Side-chain replacements in a nanobody modelled against a Gorillibacterium protein

The target was a DUF1292 domain-containing protein from Gorillibacterium: MSQYSREDIVAISLVKEAVGEEVVLIDQEGVSSTYQLLAEFSVAGVAYAIIQNEEMSKNDEVDVFHILQQEDGSLELESVDDDGEWEDIAELYDELTTTFEE

The starting nanobody, numbered sequentially along its chain, was: QVQLQESGGGLVQAGGSLRLSCAASGTLRGFSIMGWYRQAPGKERELVAGITSDGSTNYADSVKGRFTISRDNAKNTVYLQMNSLKPEDTAVYYCAVAYFRSRDSKLGLAYWGQGTQVTVSS

Computed backbone of the complex, before any changes:
Amino acid sequence: MSQYSREDIVAISLVKEAVGEEVVLIDQEGVSSTYQLLAEFSVAGVAYAIIQNEEMSKNDEVDVFHILQQEDGSLELESVDDDGEWEDIAELYDELTTTFEE
Amino acid sequence: QVQLQESGGGLVQAGGSLRLSCAASGTLRGFSIMGWYRQAPGKERELVAGITSDGSTNYADSVKGRFTISRDNAKNTVYLQMNSLKPEDTAVYYCAVAYFRSRDSKLGLAYWGQGTQVTVSS
């Protein structure tokens, strides 16, 4: 697991450049789910997206995904299955948003 | 970047037929799923039909037996044959594509087209 430090954060725009700030995920049956892209950043070379749907917004919740970029330029968002990693990245995002409250 | 271009929309009488096509440009190929969605004024966008790379299909109940989805991997194109059209099929139709490349991912980031209008008059 990568070290988590505010100084290691690099702002990125991979998902935003590919699809904009509205992120739609489609499952293998074609069912779509719509999220807002709240942030994307890299921490020690690992890329993350912070996304939120309407229900999560009501509960002040977010979800955390890995951003995977393939050699052909295509993107995939992958769930962060390690709970420790998920919580660490979510906490880091909370710190960033608290800093920008003013 | 994936760019999607829909075509084949238009105005048609009830009972008529239209064929939509959507070509994906660029170097990306082998999408795990390609699909058609529609949105009527004041309604949410809904799945019309989806087709996976192995040819499995999924249709909304409202279009089963009337619409047929197909794909041509060599042309990187997905089609929707719409027969027996009804006024309630009136909507903007969008195509979308996605990949499910990682072993644990069951959700793919969607790339959307701009949409094409289908209007069915009675």

Structures and outcomes were computed, not measured, with binding changes reflecting how a model rated each variant's interface.

The first variant combined Tyr99Arg and Ser105Gln in the binder's CDR3. Tyr99 had rested against target Ser74, while Ser105 had no stable contact. The modelled interface improved, and this became the working design. Arg99 hydrogen-bonded to Ser74 and formed salt bridges with target Asp72 and Glu76. Since Gln105 remained unengaged, a positive charge beside this acidic patch was the likelier cause.

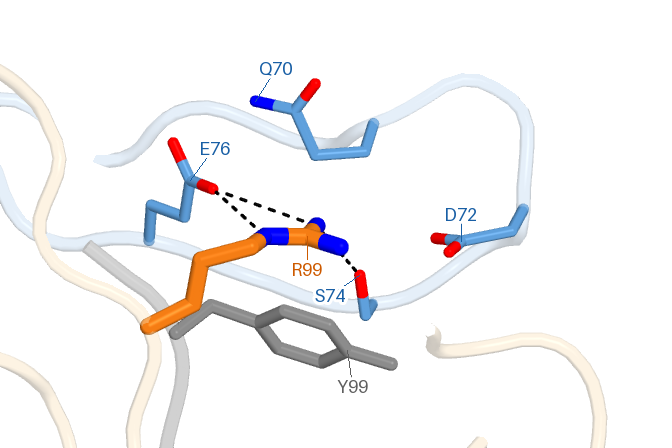
Tyr99Arg beside target Asp72, Ser74 and Glu76, with the old side chain gray, the new one orange and target residues blue. Only one of the repeated predictions is pictured each time, with dashes for its possible hydrogen bonds; some don't hold up in repeat predictions, and the text doesn't count them.

Leu107Ile and Gly108Tyr came next. Binder Leu107 had lain against target Leu25 and Asp27, and Gly108 had made a backbone-to-backbone hydrogen bond with target Ile26. The variant scored far below the working design, and no reliable pose emerged. Such pairing draws the chains close together, probably leaving little room for a ring at position 108.

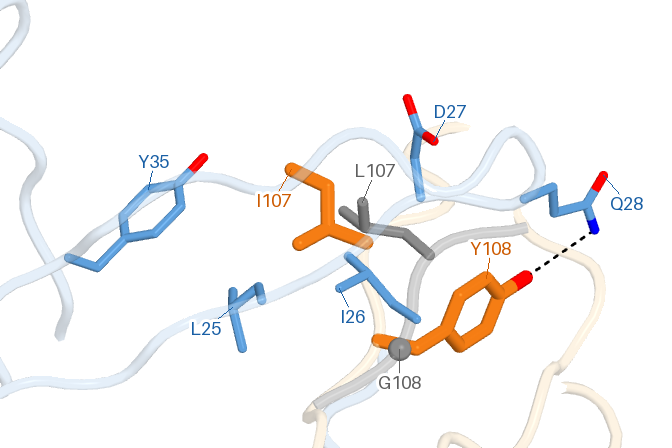
Leu107Ile and Gly108Tyr near target Leu25, Ile26 and Asp27.

Ile33Leu and Lys106Asn altered a CDR1 residue touching target Ile26 and Gln28, and a CDR3 residue that contacted Gln28 and bonded to its backbone. Predicted affinity was essentially unchanged, and neither was kept. Leu33 still met Ile26 but exchanged Gln28 for target Gly30. Asn106 preserved the lysine's contacts, as suits a bond made through the backbone.

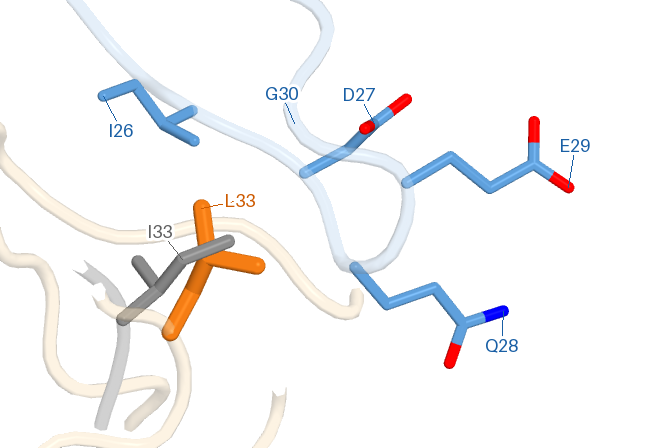
Ile33Leu with target Ile26, Gln28 and Gly30.

Gln105Leu changed a binder residue without a lasting partner, while Gly108Leu revisited the glycine paired with target Ile26. The modelled interface deteriorated sharply, and the binder could not be placed with confidence. Crowding at position 108 was again the natural suspect.

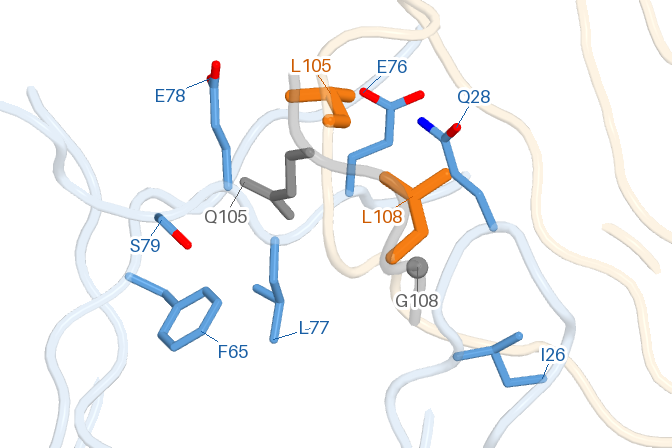
Gly108Leu and Gln105Leu amid target Ile26, Gln28 and Glu76 to Ser79.

Thr27Ser, Ile33Val and Leu109Asp were then combined. Binder Thr27 had touched target Asp72, Ile33 had met Ile26 and Gln28, and Leu109 had sat among target Val19, Leu25, Leu75 and Leu77. Predicted affinity was far lower, with no dependable pose. Burying a carboxylate in that hydrophobic cluster would be costly, making Asp109 the most plausible cause.

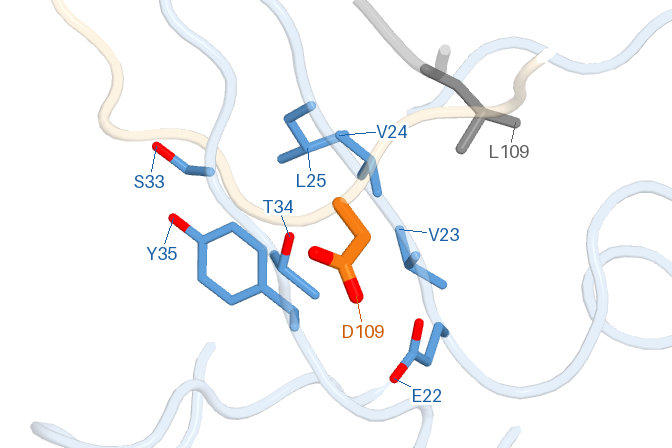
Leu109Asp, laid onto the earlier design's pose, near target Val23, Val24 and Leu25.

The following variant carried Ala96Leu and Tyr111Ala. Binder Ala96 had only grazed target Ile26, whereas Tyr111 had covered target Val19 and hydrogen-bonded to the Leu75 backbone. The pair was expected to hurt severely and gave no trustworthy pose. Added bulk at position 96, perhaps compounded by losing the ring, may have been responsible.

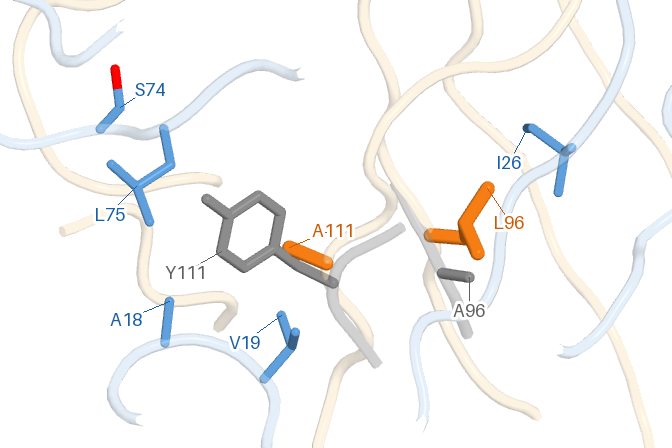
Tyr111Ala and Ala96Leu with target Val19, Ile26 and Leu75.

Arg101Pro, Arg103Gly and Leu107Gly all fell in CDR3. Arg101 had formed salt bridges with target Glu76 and Glu78, Arg103 had no regular partner, and Leu107 had leaned on target Leu25 and Asp27. The variant scored above the working design and replaced it. Pro101 still lay against both glutamates, Gly107 only brushed the target, and binder Lys106 left target Gln28 for a salt bridge with Asp63. Proline's rigidity and glycine's freedom may together have let the loop settle better.

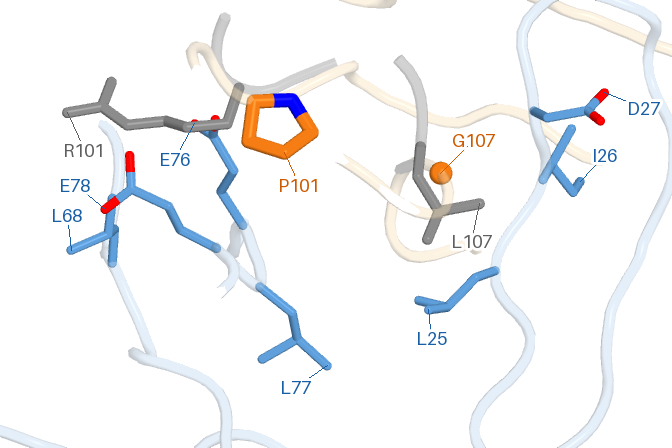
Arg101Pro and Leu107Gly near target Leu25, Asp27, Glu76 and Glu78.

Ser102Ile and Gly107Pro followed. Binder Ser102 had lightly touched target Glu76 and Glu78, as Gly107 had Leu25 to Asp27 and Leu77. The modelled interface deteriorated, and both were discarded. Ile102 remained peripheral, Pro107 packed against Leu25 and Asp27, and binder Lys106 switched from target Asp63 to Asp81. The added packing did not explain the decline, though proline may have constrained the loop unfavorably.

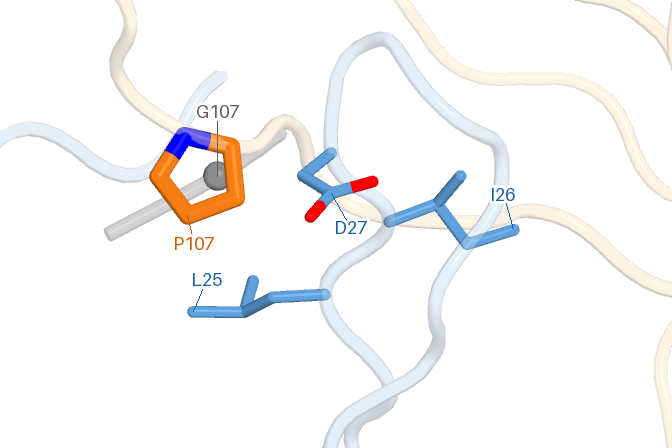
Gly107Pro beside target Leu25, Ile26 and Asp27.

Another variant joined Asn58Ser, Phe100Leu and Ala110Asp. Binder Asn58 had hydrogen-bonded to the target Glu29 backbone, and Phe100 had rested on Asp27 and Gln28. Ala110 had paired with the backbone of target Val24 while touching Val24 and Ile26. Predicted affinity was much lower, and the pose was unresolved. Aspartate seemed ill suited to those nonpolar neighbors on an acidic target, although the other replacements could have contributed.

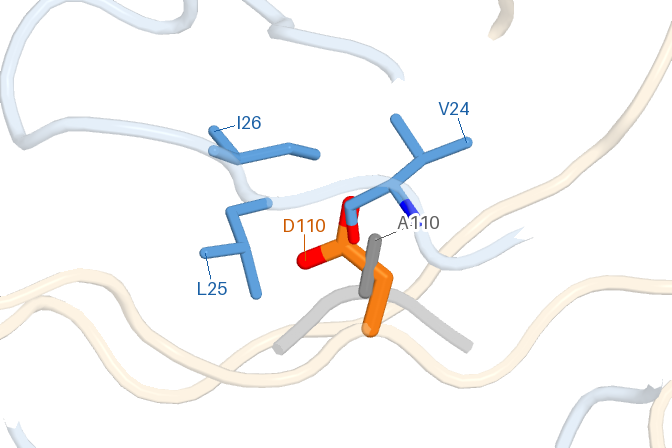
Ala110Asp with target Val24, Leu25 and Ile26.

Ser102Tyr and Tyr111Asn replaced the binder serine skimming target Glu76 and Glu78, and the tyrosine engaging Val19 and Leu75. The variant scored about level with the working design, which was retained. Tyr102 reached target Leu68 and Glu78 and hydrogen-bonded to Gln70. Asn111 made no stable contact, but binder Gln1 took up a bond to the Leu75 backbone. Gains may have offset losses, and Tyr111 was evidently dispensable in this setting.

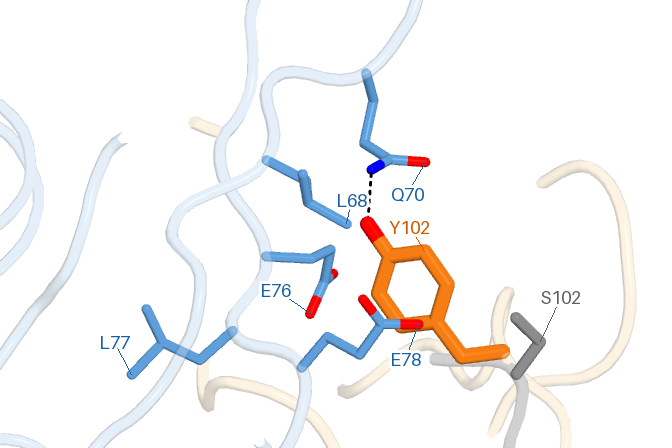
Ser102Tyr near target Leu68, Gln70 and Glu78.

Pro101Lys and Gly108Ser altered the binder proline lying against target Glu76 and Glu78, and the glycine bonded to Ile26. These were expected to hurt greatly. Lys101 touched only Glu76, without a salt bridge, while Ser108 kept the backbone bond. The contacts hardly explained so large a decline, but lost rigidity at 101 or strain from even a small side chain at 108 might.

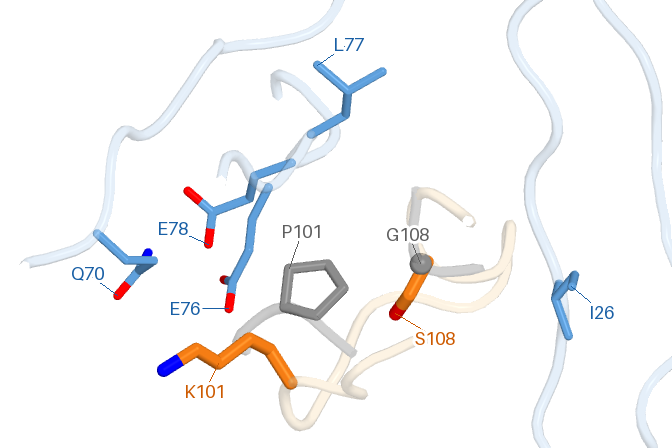
Pro101Lys and Gly108Ser with target Ile26, Glu76 and Glu78.

Ile33Val, Asn58Gln and Leu109Arg were tested together. Binder Ile33 had contacted target Ile26 and Gln28, Asn58 the Glu29 backbone, and Leu109 the cluster of Val19, Leu75 and Leu77. The variant scored far below the working design and lacked a convincing pose. The cluster apparently suited neither charge, though Ile33Val accompanied both charged replacements and could have shared the blame.

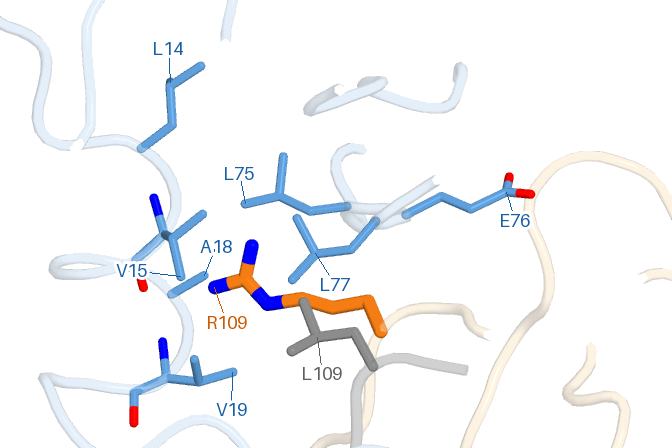
Leu109Arg, laid onto the earlier design's pose, near target Val19, Leu75 and Leu77.

Thr52Trp and Ala96Ser changed binder residues in marginal contact with target Gln28 and Ile26, respectively. Predicted affinity was lower. Trp52 spread over target Gln28 and Glu29 and bonded to the Gln28 backbone, but binder Asn58 lost its bond to Glu29. Ser96 still only grazed Ile26. The tryptophan may have displaced a useful contact, or position 96 may have preferred a small nonpolar residue.

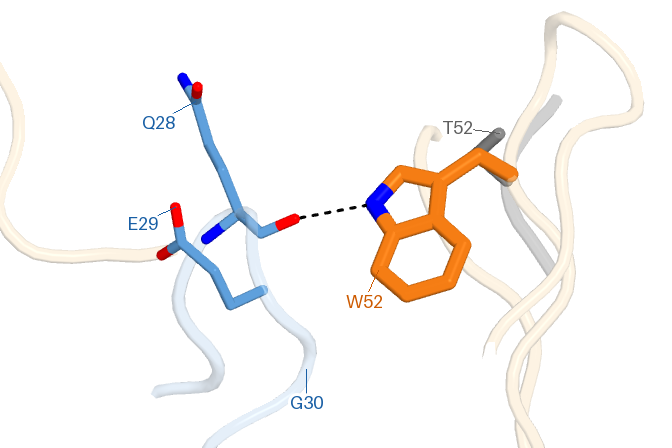
Thr52Trp beside target Gln28, Glu29 and Gly30.

With Thr27Arg and Ala98Asp, the binder residues replaced had made only faint contact with target Asp72 and Ile26, respectively. The modelled interface deteriorated markedly. Arg27 found no partner and Asp98 stayed near Ile26, while binder Arg99 lost its bond to target Ser74, Phe100 left Asp27, and Lys106 parted from Asp63. A carboxylate beside hydrophobic Ile26 may have unsettled CDR3.

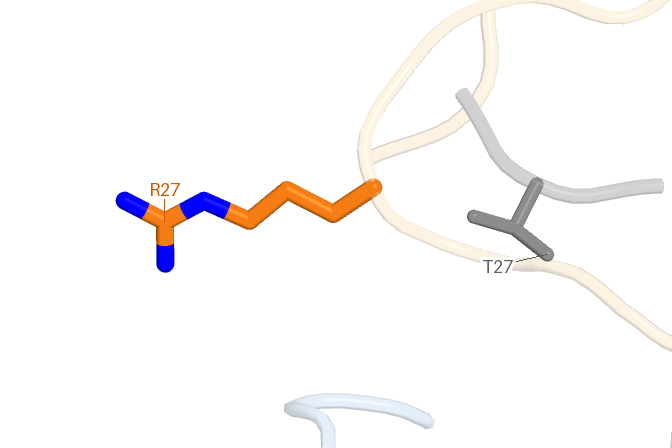
Thr27Arg, with the old binder laid onto the new pose and no target residue close enough to draw.

Thr27Ile and Gln105His concerned the binder threonine brushing target Asp72 and the unengaged CDR3 glutamine. Predicted affinity hardly moved, and the working design stood. Ile27 and His105 remained equally peripheral, suggesting tolerant positions, and a regained salt bridge between binder Arg99 and target Glu76 brought no evident benefit.

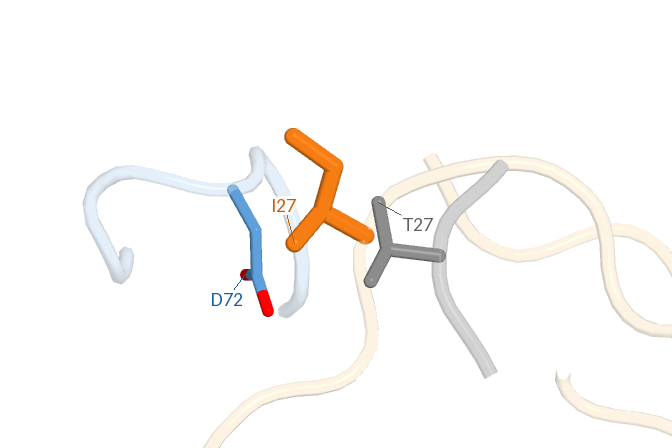
Thr27Ile beside target Asp72.

Leu28Ser and Ser102Pro replaced a CDR1 leucine with no persistent contact and the CDR3 serine at the edge of target Glu76 and Glu78. The modelled interface improved, and both were kept. Ser28 lightly touched target Asp72, and Pro102 grazed Glu78. Such slight contacts did not explain the gain, which may have come from removing an exposed leucine or stiffening CDR3.

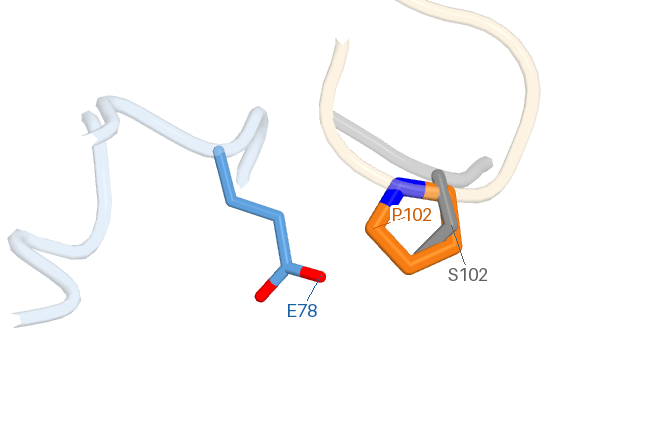
Ser102Pro beside target Glu78.

This variant was the best overall, scoring far above the start with a confidently predicted interface. It carried Leu28Ser, Tyr99Arg, Arg101Pro, Ser102Pro, Arg103Gly, Ser105Gln and Leu107Gly: QVQLQESGGGLVQAGGSLRLSCAASGTSRGFSIMGWYRQAPGKERELVAGITSDGSTNYADSVKGRFTISRDNAKNTVYLQMNSLKPEDTAVYYCAVARFPPGDQKGGLAYWGQGTQVTVSS

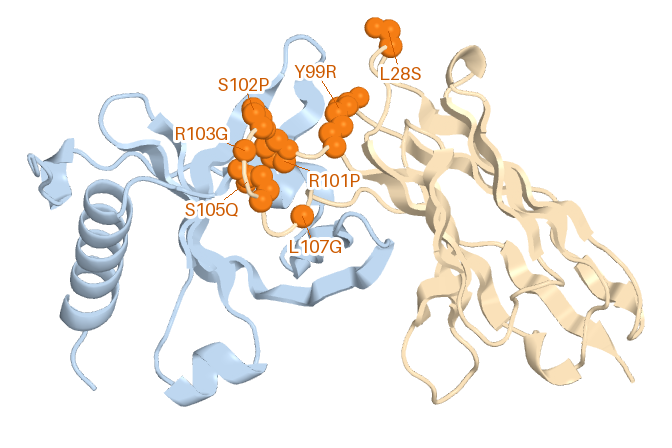
The final complex, with the target pale blue, the binder pale orange and side chains differing from the start as orange spheres.

Because replacements always came in groups, individual preferences remained inferences. The predictions favored a core in which binder Gly108 and Ala110 paired with the target strand at Ile26 and Val24, while Leu109 filled the hydrophobic patch of Val19, Leu75 and Leu77. Binder Ile33, Tyr37 and Trp112 added nonpolar cover over that strand, and Phe100 and Asn58 held the adjoining target residues Asp27 to Glu29.

Around this core, the predictions favored binder Arg99 near target Ser74 and Glu76, serine at 28, prolines at 101 and 102, and glycine at 107. Positive charges at binder Arg29 and Lys106 met target Glu76 and Asp63, yet loop shape appeared to matter more than maximizing salt bridges. The changes to avoid, by these predictions, were any side chain at binder position 108, charge at 109, aspartate at 98 or 110, and probably bulk at 52 or 96.